Mutating a minibinder against a DUF3465 protein

The target is a DUF3465 domain-containing protein from Pseudomonadota: MMSSRFPALMLAGLTGLAASCLSSPAQARWGWKQEAPAASSMPATCNNQDFLNKQQDYENGGAKGDTPVHICGTVRAVSAKARHTRSGWHGYFYVTVAPNISIRIVTNLDEMHTPSWPWVNKGDQVEVVGRYYYDSYRKQGIDWTHRGTGKSWPIPGSVTVNGTKYD

The starting minibinder is: VLRLDLDEVTDADRERVARLFDRAMAEDGGVDEEDLEDYFFTFLVLNLPDDFAEDFDDNFTEDFMAFYRRRNQ

Co-folded model of the target and the binder:
């Protein structure tokens, strides 16, 4: 009778403990996908560093989903032609939020009360509240820059241009 | 970072921009024709230095896109 034949007792213990440990962490992480309303995660005033930290998290692959942001800066460029998409007419411009860092701003013109596009110009000082999305380095931006809300996004946004708010 | 004299854009400049633009689109898995001009505008914003981008506009974009489409025929 070899003492090595007690592997059955060790195998039973290892099998039960290992399976339980691996299952529990995944179920706990599932609960975090039901995040409470995101209003508390949006800065009440302009906070470019908050945006830059979020952007870095997405670039590193550590963040998922869309997140509310509140940025300010100088308009670097404006695409003067409004574009018709499936969700309506859109205007696009770009805001410098830090040296050599600009971000695309998406405005749904059908959801806003604005003059004819464009109503921002290169060099304007702007403040933007909206939904930051990230698909890739070249396919990211801030949308939902209007007051209306919906099931998918409950946080009203806006664009303030030289002190005049549009939403 | 692109360095361009927007008052004196040469064919060599356009070809250099076109090669960089081709690489950018390939890295994103391609870009549909309907999105191409908007994608190029974003590409310019990301690749021109902040102090130089003051001068580019939709006209520069349209002129390049005409060149780019002829190049690819």
């Amino acid at each position: 009778m070899m003492s090595s034949r007690f592997p059955a007792l060790m195998l039973a213990g290892l099998t039960g403990l290992a399976a339980s440990c691996l299952s529990s962490p995944a179920q706990a992480r599932w609960g975090w996908k039901q995040e409470a309303p995101a209003a508390s995660s949006m800065p009440a005033t302009c906070n470019n560093q908050d945006f830059l930290n979020k952007q870095q998290d997405y670039e590193n692959g550590g963040a998922k989903g869309d997140t509310p942001v509140h940025i300010c800066g100088t308009v670097r460029a404006v695409s003067a032609k409004a574009r018709h998409t499936r969700s309506g007419w859109h205007g696009y411009f770009y805001v410098t939020v830090a040296p050599n860092i600009s971000i695309r701003i998406v405005t749904n013109l059908d959801e806003m009360h604005t003059p004819s596009w464009p109503w921002v110009n290169k060099g304007d000082q702007v403040e933007v509240v909206g939904r930051y999305y990230y698909d890739s380095y070249r396919k990211q931006g801030i949308d939902w820059t209007h007051r209306g809300t919906g099931k998918s996004w409950p946080i009203p946004g806006s664009v303030t241009v030289n002190g005049t708010k549009y939403d | 970072v692109l360095r361009l004299d927007l008052d004196e854009v040469t064919d060599a400049d356009r070809e250099r921009v076109a090669r960089l633009f081709d690489r950018a689109m390939a890295e994103d898995g391609g870009v549909d024709e309907e999105d191409l001009e908007d994608y190029f505008f974003t590409f310019l914003v990301l690749n021109l230095p902040d102090d130089f981008a003051e001068d580019f506009d939709d006209n520069f974009t349209e002129d390049f896109m005409a060149f780019y489409r002829r190049r690819n025929q």

All the structures and binding effects described here are computed, and none has been measured.

What does D to V at position 58 of the binder do to binding? Next to nothing, by prediction, so the starting design remains the current lead. On helix 3, D58 only grazes the target's A80 and K81, and valine grazes A80 alone. There seems to be little contact to lose in this pose.

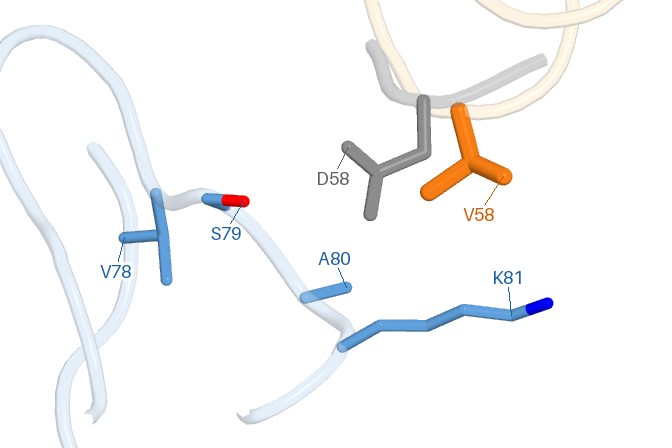
D to V at position 58, with the old side chain gray, the new one orange and target residues V78, S79, A80 and K81 blue. Dashes in these pictures mark polar contacts in a single prediction; the text goes by what most predictions agree on, which may be fewer bonds.

If F to Y at position 41 were the only change, would binding stay the same? Yes, it is predicted to stay about level, and the mutation is not kept. On helix 2, F41 rests against the target's A77, V78, S79 and Y94. Tyrosine adds a hydrogen bond to the V78 backbone but gives up A77, perhaps an even trade.

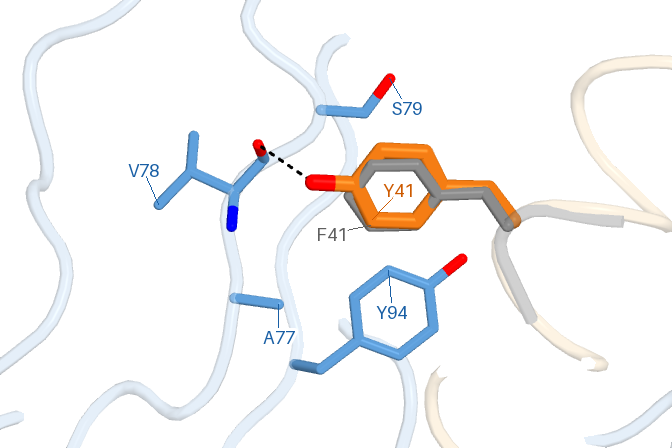
F to Y at position 41, beside target residues A77, V78, S79 and Y94.

Suppose the current lead acquires F to H at position 56 and E to G at position 62: which way does binding move? Downward, the prediction says. Both sit on helix 3, where F56 brushes the target's A77 and E62 forms a salt bridge with its K81. Glycine removes that charge and tends to destabilize helices, but the variant cannot be placed reliably, so the cause is uncertain.

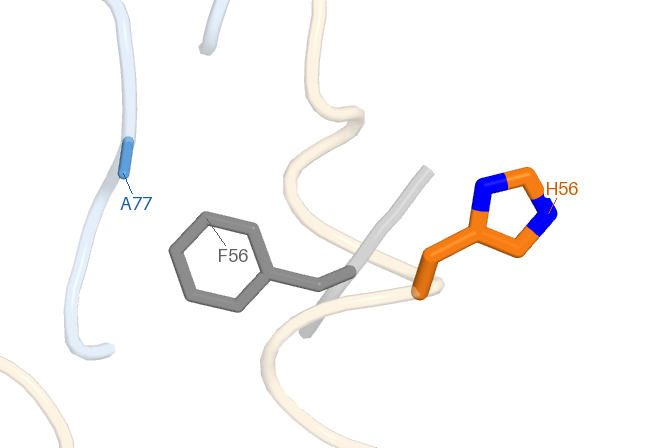
F to H at position 56 near target A77, with the variant overlaid on the earlier pose.

How does a variant with E to Y at position 37 and L to K at position 44 fare? Far worse in the model, with no dependable pose. On helix 2, E37 only skims the target's K81, and L44 has no lasting contact. Those contacts do not explain the drop, though a lysine might disturb the binder's own packing.

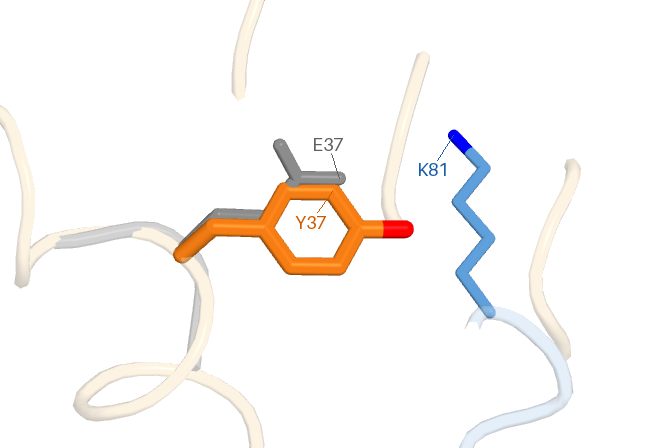
E to Y at position 37 near target K81, with the variant overlaid on the earlier pose.

What follows from E to W at position 27 and D to K at position 38? Much weaker predicted engagement. E27 on helix 1 forms a salt bridge with the target's R138, and D38 on helix 2 forms one with its R83. The new pose is uncertain, but removing both acids and putting a positive charge near an arginine plausibly spoils the charge match.

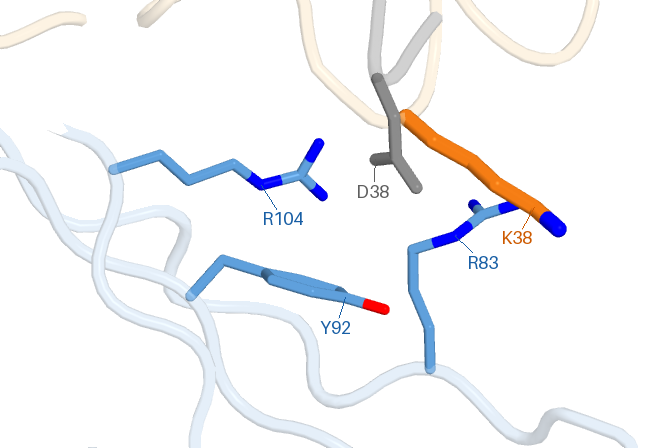
D to K at position 38 near target R83, Y92 and R104, with the variant overlaid on the earlier pose.

Would A to F at position 24 and D to T at position 50 loosen the binder's grip? Yes, its modelled grip loosens. On helix 1, A24 lies against the target's R138, while loop residue D50 pairs with target R76 and hydrogen-bonds to the backbone of target N100. Added bulk or lost charge could be responsible, and no trustworthy pose emerges to help decide.

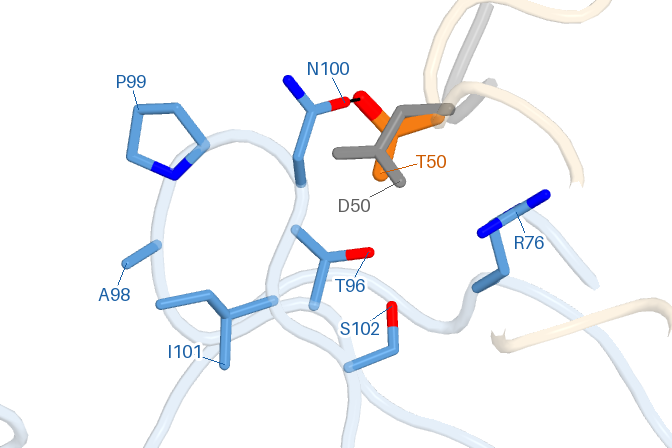
D to T at position 50, with target residues including R76 and N100.

What does D to E at position 57 do to binding? It greatly improves the prediction, and this variant becomes the current lead. D57 on helix 3 has no stable target contact, whereas glutamate, one carbon longer, forms a salt bridge with the target's R76. The extra reach probably makes that possible. The pose also shifts, and the binder's D50 now leans on R76 and loses its hydrogen bond to target N100.

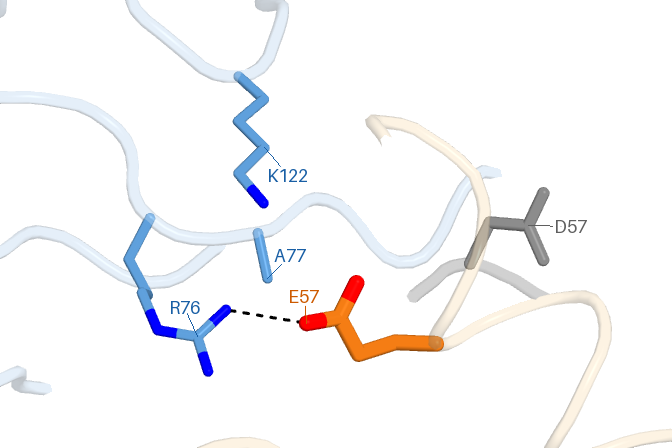
D to E at position 57, with target residues R76, A77 and K122.

If L to Q at position 6 and L to E at position 20 were added, would binding stay the same? No, it is predicted to increase, and both mutations join the current lead. Neither position, in a loop and on helix 1 respectively, holds a target contact before or after, and the binder's D50 loses its salt bridge to target R76. The contacts leave this gain unexplained.

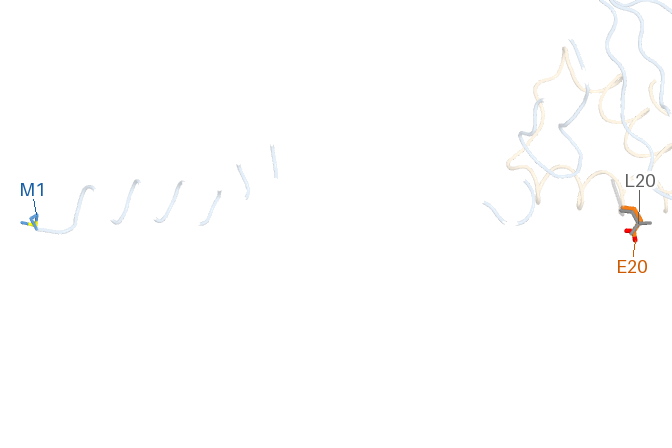
L to E at position 20, with target residue M1.

Suppose this lead now acquires D to V at position 58: which way does binding move? Downward, by prediction. D58 now sits against the target's S79 and A80 and hydrogen-bonds to the A80 backbone. Valine's side chain cannot make that bond and merely brushes target V78, and new contacts from the binder's T42 and V45 apparently fail to compensate. A mutation that is neutral in the first round can become costly once its position joins the interface.

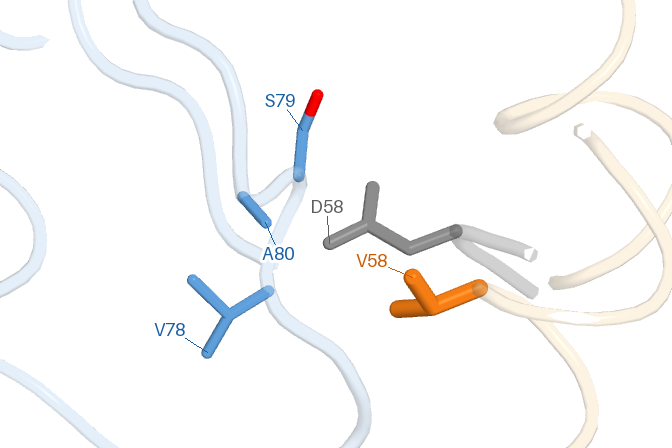
D to V at position 58, with target residues V78, S79 and A80.

How does a variant with E to Q at position 27 and T to W at position 42 fare? Worse, as computed. Glutamine reduces the salt bridge with target R138 to a hydrogen bond. On helix 2, tryptophan loses threonine's hydrogen bond to target Y94, though it still touches that ring, reaches S102, I103 and R138, and bonds to the R138 backbone. The wider contact may not repay the polar interactions given up.

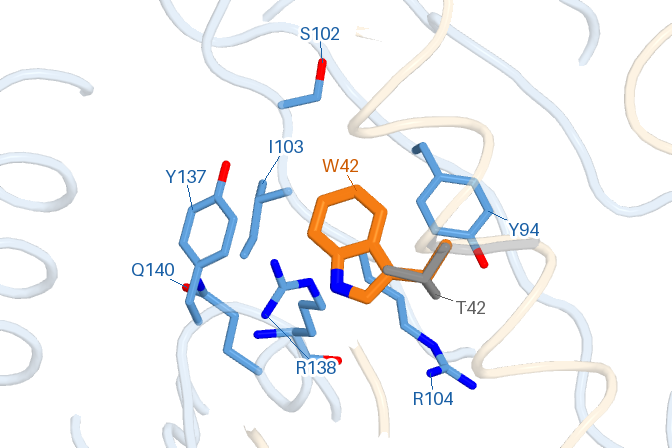
T to W at position 42, with target residues including Y94, S102, I103 and R138.

What follows from A to D at position 24 and Y to W at position 39? Much weaker engagement is expected. D24 gains a salt bridge with target R138, and W39 on helix 2 lies against R138 and K139 just as tyrosine does. Elsewhere, however, the binder's L46 comes away from target Y137 and R138, and its D58 from target S79. These indirect losses may outweigh the new charge pair.

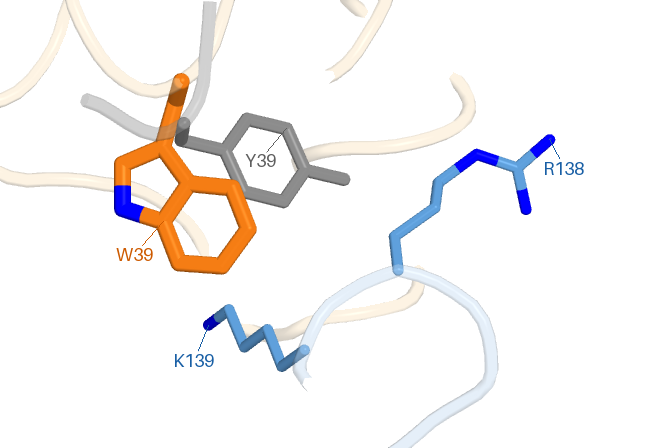
Y to W at position 39, with target residues R138 and K139.

Would D to P at position 58 loosen the grip? Yes, the predicted loss is large, and the variant has no reliable placement. Proline cannot reproduce aspartate's hydrogen bond to the target's A80 backbone, and it probably distorts helix 3 right beside the binder's E57.

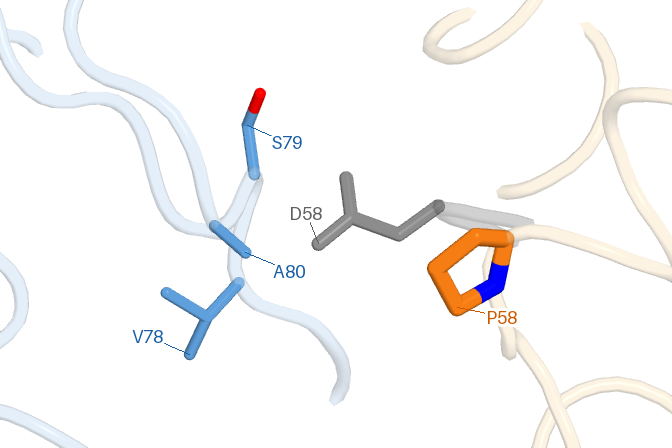
D to P at position 58, with target residues V78, S79 and A80.

What does L to M at position 46 do to binding? It sharply impairs it in the model. Both side chains, on helix 2, rest against the target's Y137 and R138, and the binder's E37 and D38 even gain contacts. Leucine's branched shape may fit better, but the contacts alone do not account for the loss.

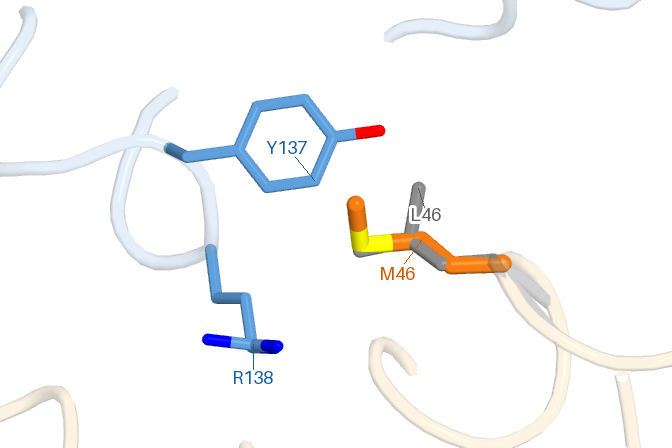
L to M at position 46, with target residues Y137 and R138.

If E to S at position 57 were the only change, would binding hold? No, it is predicted to fall steeply. Short, uncharged serine loses the salt bridge to target R76, while the binder's D50 and F41 lose their packing against target R76 and A77 respectively. Together with the aspartate result, this suggests that the position needs both charge and length.

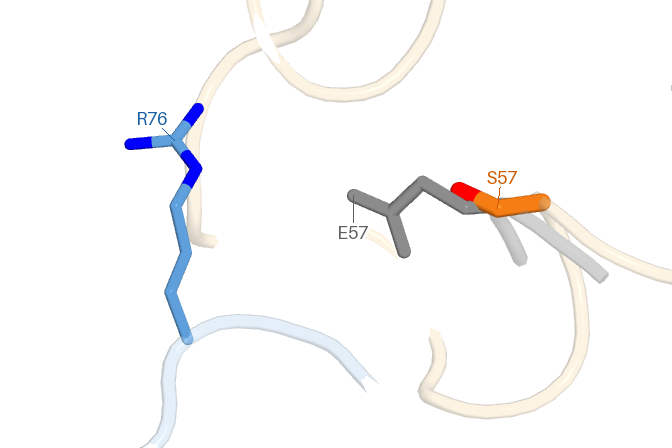
E to S at position 57, with target residue R76.

Suppose the current lead acquires L to E at position 48 and P to V at position 49: where does binding go? Down, according to the model. Both original loop residues hydrogen-bond to target R76 through their backbones. E48 makes a salt bridge instead, V49 makes no lasting contact, and neighbouring D50 lets go of target R76 and K122. Although the binder's E57 gains a salt bridge to K122, the loop's shape may matter more than extra charge pairs.

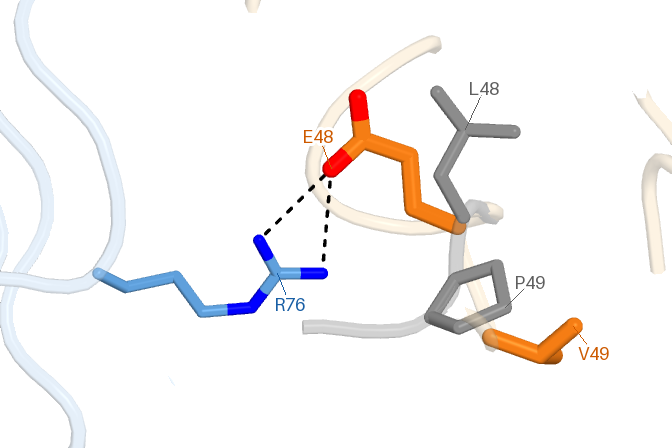
L to E at position 48 and P to V at position 49, with target residue R76.

How does D to N at position 58 fare? Better, by prediction, and it enters the current lead. Asparagine stays against the target's S79 and A80, keeps the hydrogen bond to the A80 backbone and adds one to the V78 backbone. Its amide can donate as well as accept hydrogen bonds, which likely suits this exposed stretch of main chain.

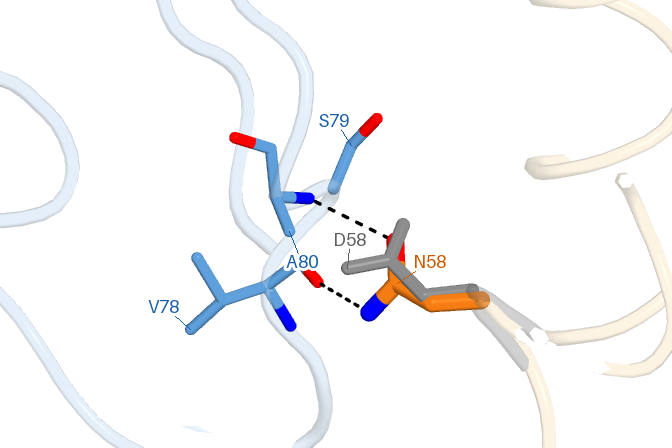
D to N at position 58, with target residues V78, S79 and A80.

Would T to S at position 42 and L to N at position 46 loosen the grip? Yes, the computed grip weakens. Serine still touches target Y94 but loses the hydrogen bond to it, and polar asparagine gives up leucine's contact with target Y137 and R138. Either loss could contribute.

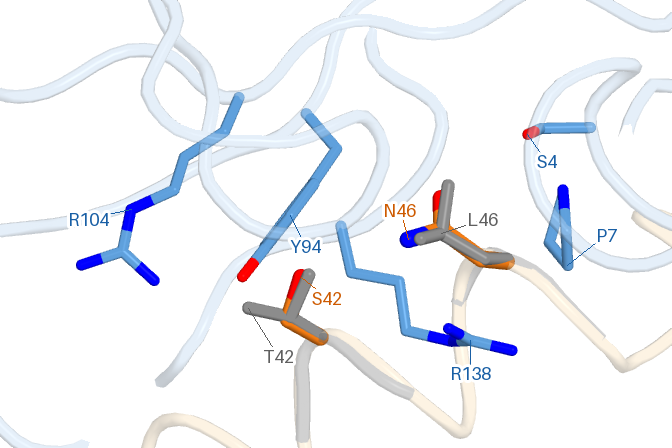
T to S at position 42 and L to N at position 46 near target Y94, R104 and R138, with the old binder overlaid on the new pose.

The best design carries L to Q at position 6, L to E at position 20, D to E at position 57 and D to N at position 58. It is predicted to bind far better than the start, with a confidently modelled interface. Its sequence is: VLRLDQDEVTDADRERVAREFDRAMAEDGGVDEEDLEDYFFTFLVLNLPDDFAEDFENNFTEDFMAFYRRRNQ

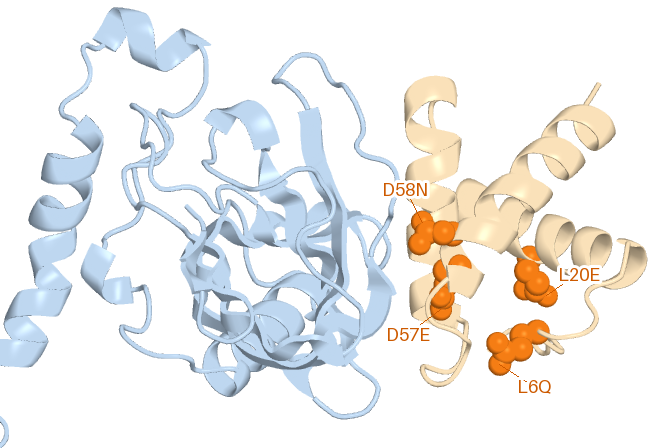
The final complex, with the target pale blue, the binder pale orange and the side chains that differ from the start as orange spheres.

The predictions favor a binder that meets this target's positive charges with well-placed acids. The clearest case is glutamate at binder position 57, long enough to reach target R76. The binder's E27, D35, E37 and D38 pair with target R138, R83, K81 and R104 respectively, though none is tested alone. At binder position 58, the preferred side chain is asparagine, bonding to the backbone of target V78 and A80.

Helix 2 supplies much of the packing, with phenylalanine or tyrosine at 41, T42 and V45 against target Y94, and leucine at 46 against target Y137 and R138. The predictions also favor keeping the binder's L48 and P49, whose backbones hold target R76. They argue against a short side chain at 57, valine or proline at 58, methionine at 46, and extra bulk or charge that comes at the expense of existing contacts.